Designing a minibinder for methionine sulfoxide reductase A

The target is methionine sulfoxide reductase A from Bacillota, possibly a single domain of it. Its binding site combines a strand near the start of the chain with a largely hydrophobic sheet face and a neighbouring helix.

Target sequence: MKAIFSKTIKLFLLDGDPNKRMSCELSNWVGKAYKIPRSLMKESDDRDDLQNIGVYFLFGKDPNNPDDNMIYIGQTENIFNRLKQHLDQKEFWNEVVTVISKDDNLNRAHVRYLEYKLYEIAE

Starting binder, 81 residues: EEILKRPASKFKKGDKFIEVEIKILGGGYFEIDIIYESSYKSKRETTIFILRLIIKLFYALKEGKNIEEFMKLFAKWLLKQ

All structures and binding effects here come from computation, not laboratory measurement. Each variant mutates the parent sequence, meaning the best binder so far, and its mutations carry forward only if it improves on that parent.

1. True or false: F30->Y + Y59->R is predicted to outperform the parent sequence, where F30 touches target L11 and L13, and Y59 meets target K35 and hydrogen-bonds to E95. True, it comes out ahead in the prediction and becomes the parent sequence. Y30 keeps its backbone bond to target L11, while R59 rests on target F59 and forms a salt bridge with E95. Charge pairing may help, though neither mutation is tested alone.

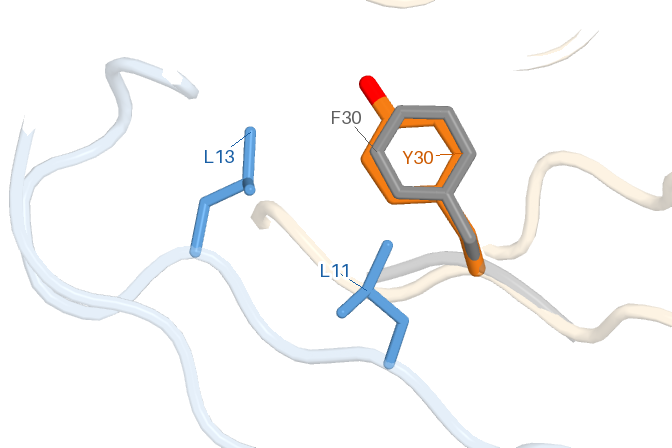
F30->Y beside target L11 and L13, with the old side chain gray, the new one orange and target residues blue. Throughout, dashed lines are the polar contacts of just the one model drawn; the description keeps to bonds found in a majority of the models.

2. Is S9->I + D33->N expected to bind less well, given that the old residues hydrogen-bond to target E120 and T8, respectively? No, about as well in the prediction. I9 loses steady contact and the binder shifts, but N33 still bonds to target T8, suggesting that this bond needs no negative charge.

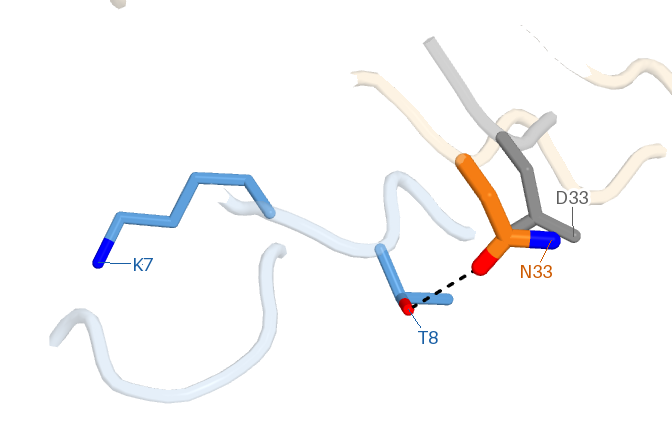
D33->N near target K7 and T8.

3. Could S9->R + G64->L weaken the modelled interaction, when S9 bonds to target E120 and G64 grazes target N19? Yes, weaker binding is predicted. R9 finds no steady partner, and L64 only brushes target P18. Since variant 2 tolerates losing the serine, either the arginine or the loss of a flexible loop glycine may be responsible.

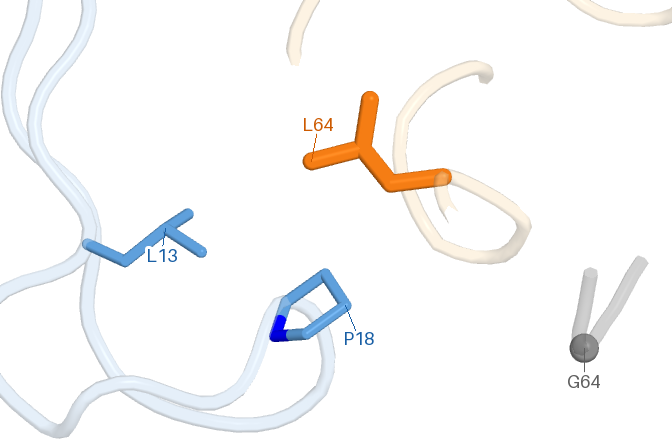
G64->L near target L13 and P18, with the old binder laid onto the new pose.

4. Is S9->I + S39->N + R52->K + M71->R predicted to bind more tightly? In the parent, S9 bonds to target E120, S39 skims the target's first residues, R52 bonds to target K117's backbone and touches L118 and I121, and M71 meets target L11. No; computed binding is weaker. In a shifted pose, K52 pairs with target E120 and still touches I121, but the other new residues lack steady contacts. The salt bridge apparently cannot repay the losses.

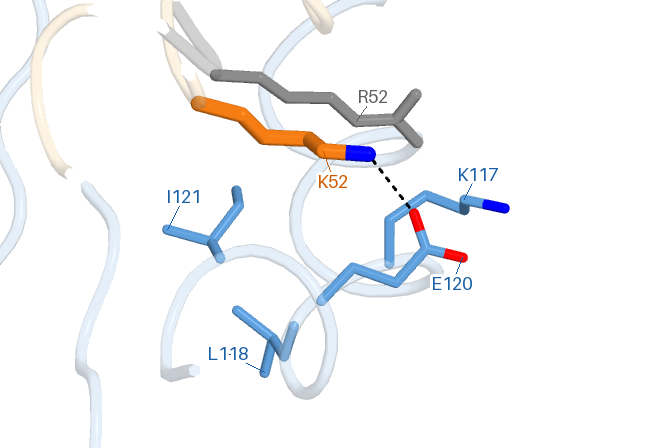
R52->K among target K117, L118, E120 and I121.

5. What happens to predicted binding with G28->T + Y36->M, where G28 bonds to target L13's backbone and Y36 lies along target F5, S6 and K7? It is expected to stay put. The pose shifts and M36 touches only target F5, yet both positions retain their backbone hydrogen bonds, which may matter more than the aromatic ring.

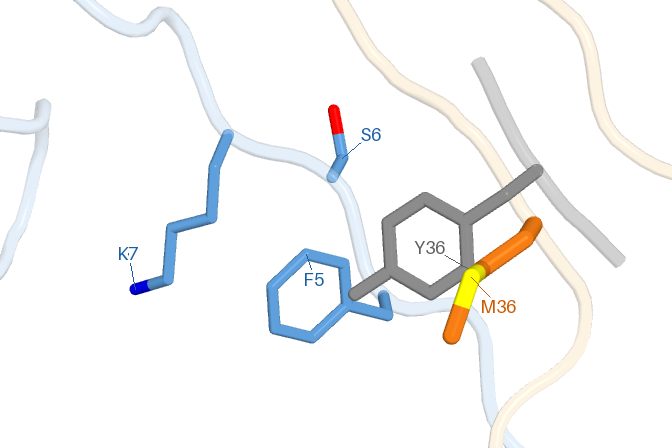
Y36->M alongside target F5, S6 and K7.

6. True or false: Y40->K + L53->A + F58->I + R59->E is expected to outperform the parent sequence. Binder Y40 and L53 graze the target, F58 nestles among target M22, C24, Y34 and V97, and R59 pairs with target E95. False, it is predicted to do far worse and cannot be placed reliably. Plausibly, isoleucine underfills the pocket and glutamate repels target E95.

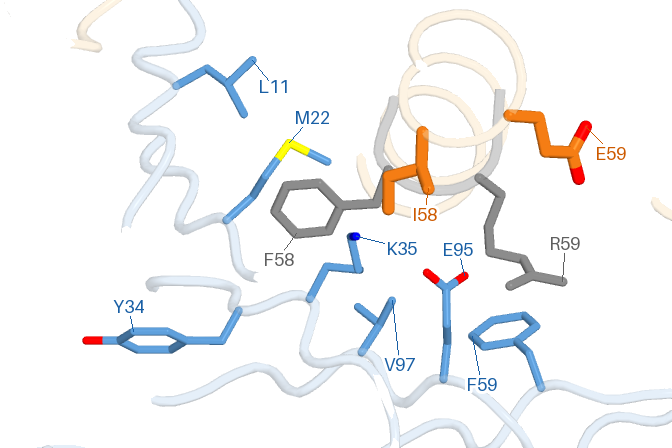
F58->I + R59->E with target M22, Y34, E95 and V97.

7. Is E31->H + I34->S + Y40->L + K65->W predicted to bind less well? Binder E31 touches target T8, I34 touches target I9 and bonds to K7's backbone, and the others make glancing contact. Yes, far less well by prediction, with no dependable pose. Serine may undermine the pairing strand by replacing a hydrophobic, strand-favoring residue, though its effect is not isolated.

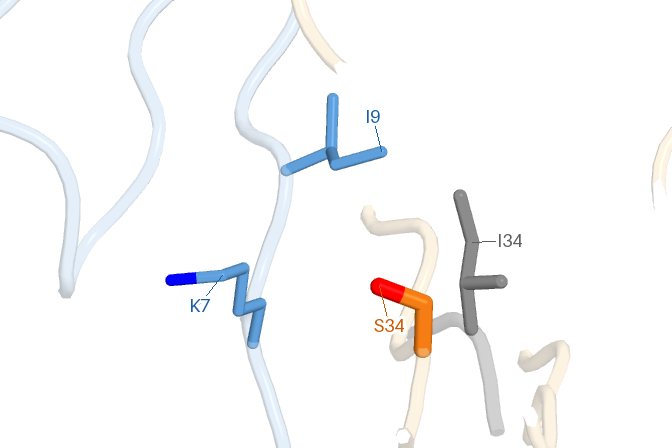
I34->S near target K7 and I9.

8. Could I48->L + I50->V + I55->L + L57->Q weaken the computed interaction? In order, these helix residues touch target Y113 and K117, L26 and W29, F57 and F59, and I9. Yes, a large loss is predicted, and the binder's placement becomes uncertain. Glutamine brings polarity to a greasy surface, and even conservative shape changes may add up to a poor fit.

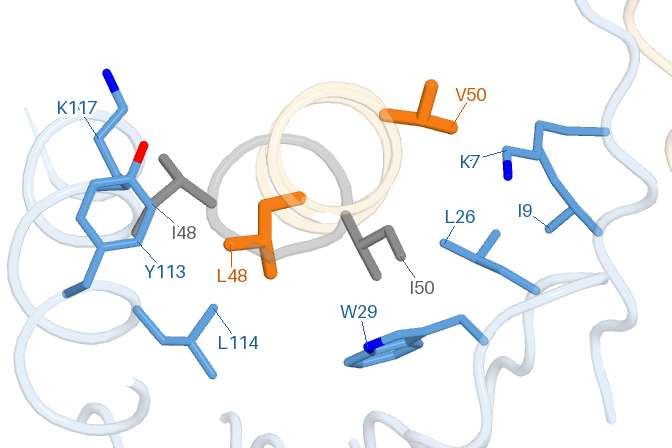
I48->L + I50->V with target L26, W29, Y113 and K117.

9. Is D33->Y + T47->S expected to bind more tightly, when D33 bonds to target T8, and T47 bonds to target D103 and touches L106? No, modelled binding is essentially unchanged. Y33 leans on target S6 instead, perhaps offsetting its lost bond, while S47 retains a hydroxyl and the bond to target D103.

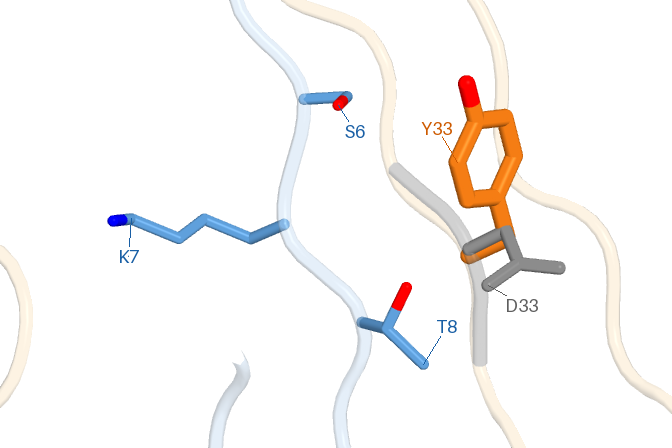
D33->Y beside target S6, K7 and T8.

10. What happens with D33->N + Y36->M + E37->T + R59->K? The old strand residues contact the target between K2 and T8, while R59 meets target F59 and E95. Predicted binding stays about level. The binder shifts, with N33, M36 and T37 still meeting target T8, F5 and K2. K59 trades the salt bridge for possibly compensating bonds to the backbone of target I121 and A122.

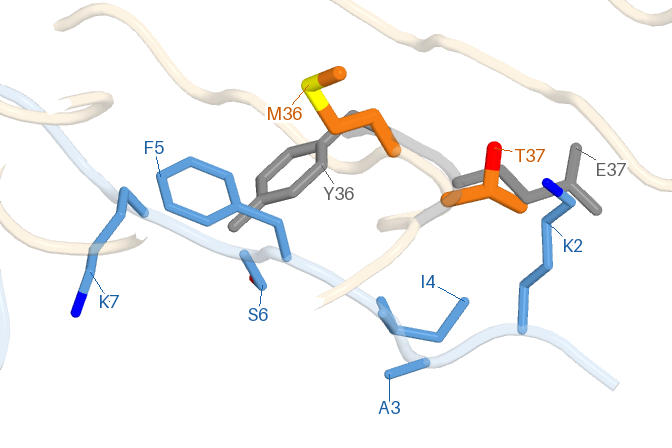
Y36->M + E37->T along target K2 through K7.

11. True or false: G27->D + Y36->M + E37->T + L61->M is predicted to outperform the parent sequence. Binder G27 grazes target F12, Y36 covers target F5 through K7, E37 touches target K2 and I4, and L61 meets target M22. True, the prediction improves, and this becomes the parent sequence. In the shifted pose, D27 remains peripheral, M36 and T37 touch target F5 and K2, and M61 reaches both target L11 and M22. Flexible methionine may fit that patch better, but no mutation can take sole credit.

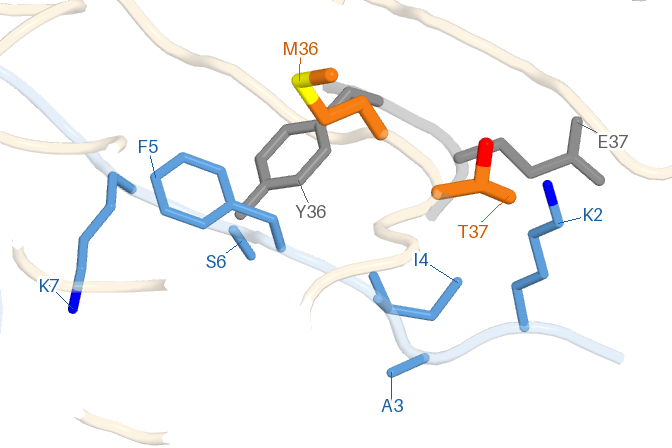
Y36->M + E37->T opposite target K2 through K7.

12. Is I32->N + R59->F expected to bind less well, when I32 bonds to target I9's backbone and R59 now only skims target F59, I121 and A122? Yes, predicted binding falls sharply, and no trustworthy pose emerges. Asparagine may destabilize the strand, or phenylalanine may suit its surroundings poorly.

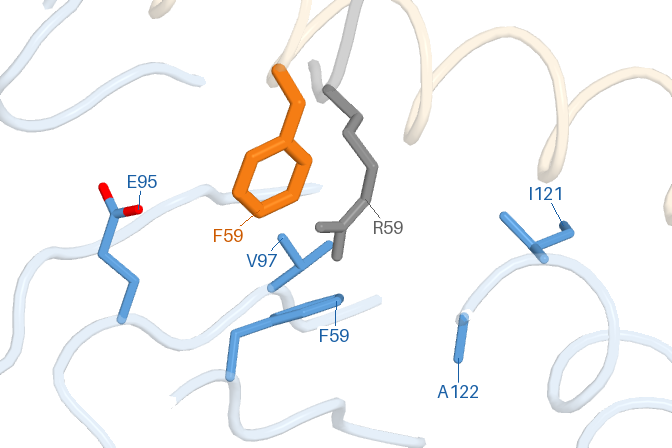
R59->F near target F59, E95, I121 and A122.

13. Could Y30->N + E31->D + K43->A + W77->A weaken the modelled interaction? Binder Y30 touches target L11 and L13, E31 meets target T8, K43 grazes target N105, and W77 covers target I121. Yes, it is expected to weaken greatly, leaving the arrangement unresolved. Likely causes include removing aromatic packing and introducing poor strand formers side by side.

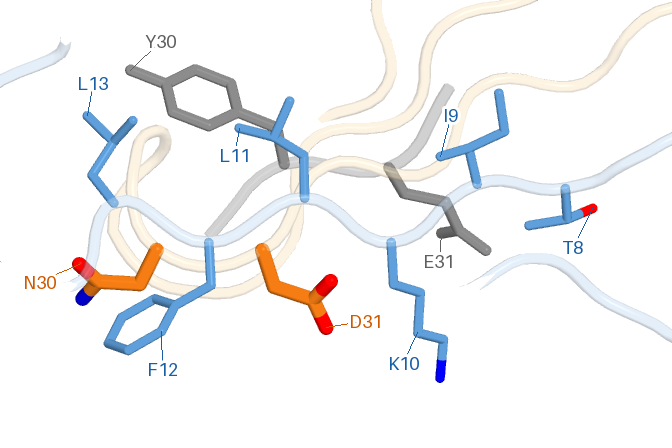
Y30->N + E31->D by target T8 through L13, with the variant laid onto the earlier pose.

14. Is I48->V + L53->S predicted to bind more tightly, when I48 rests on target Y113 and L114, and L53 on target F5 and I9? No; modelled binding is weaker. V48 keeps its partners and adds target K117, whereas S53 loses steady contact and binder L57 leaves target L11 and C24. Lost hydrophobic packing is the likely cost.

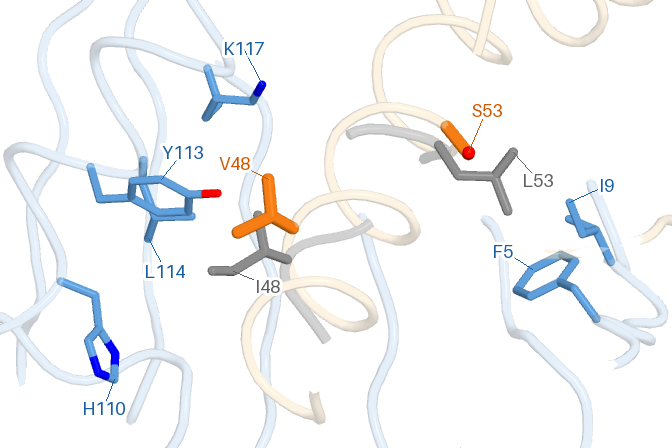
I48->V + L53->S with target F5, I9, Y113 and L114.

15. What happens with R44->K + M61->I, where R44 hydrogen-bonds to target H110 and M61 touches target L11 and M22? Binding is predicted to go down. Both keep their neighbours, but K44 lacks the hydrogen bond, and binder L57 again leaves target L11 and C24. Either loss could contribute.

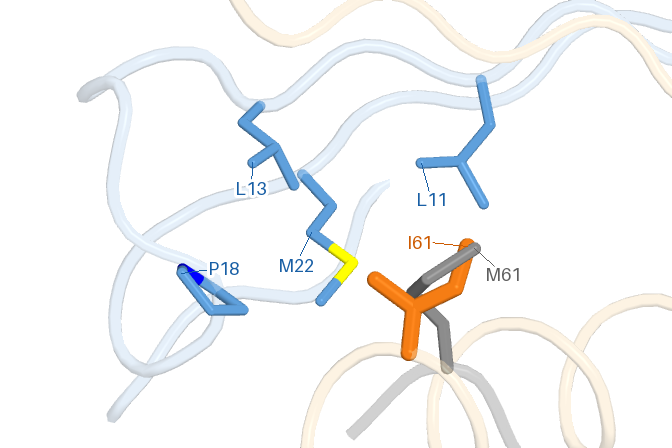
M61->I among target L11, L13, P18 and M22.

16. True or false: D27->N + I32->P + F49->Y + F58->H is expected to outperform the parent sequence. Binder D27 grazes target F12, I32 pairs with target I9, F49 touches target F5, and F58 fills the pocket around target C24. False, it is predicted to fare far worse, with no credible placement. Proline lacks the backbone hydrogen used in strand pairing, and histidine is probably too polar for the pocket.

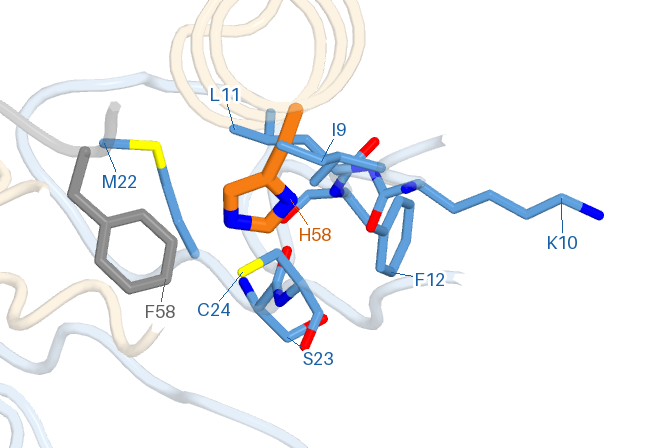
F58->H near target L11, M22 and C24, with the variant laid onto the earlier pose.

17. Is I35->V + I50->M + L53->I + M61->I predicted to bind less well? Binder I35 skims the target strand, I50 touches target F5 and W29, L53 target F5 and I9, and M61 target L11 and M22. Yes, less well by prediction. M50 adds target K7 and L26, but I53 loses target I9, and binder L51 and L57 also shed contacts. Branching close to the backbone may disturb the helix's fit.

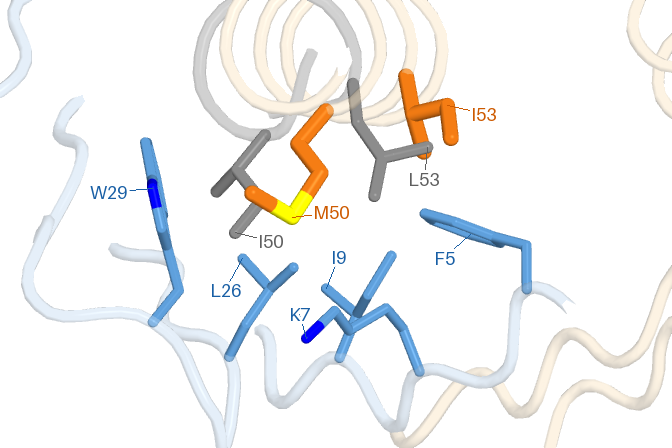
I50->M + L53->I with target F5, K7, I9, L26 and W29.

The best design is variant 11, predicted to bind far better than the start. It carries G27->D + F30->Y + Y36->M + E37->T + Y59->R + L61->M.

Final binder: EEILKRPASKFKKGDKFIEVEIKILGDGYYEIDIIMTSSYKSKRETTIFILRLIIKLFRAMKEGKNIEEFMKLFAKWLLKQ

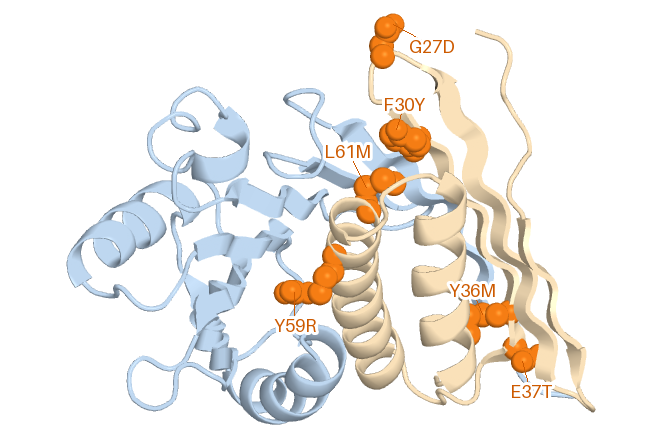
The final complex, with the target pale blue, the binder pale orange and side chains that differ from the start as orange spheres.

The predictions favor a binder whose residues 28 to 38 pair backbone to backbone with target A3 to L13, with an aromatic residue at 30 and isoleucines at 32 and 34. Binder positions 33, 36 and 37 are more forgiving.

They also favor a hydrophobic helix surface built from binder I48, I50, L51, L53, I54, I55 and L57, with F58 in the pocket and methionine at 61. At its rim, binder R44, T47 and K62 make polar links to target H110, D103 and E95, respectively.

They disfavor proline or small polar residues at binder positions 30, 32 and 34, smaller or more polar side chains on the helix's contact surface, and isoleucine at 61. Because the mutations all come in groups, these preferences for single positions remain inferences.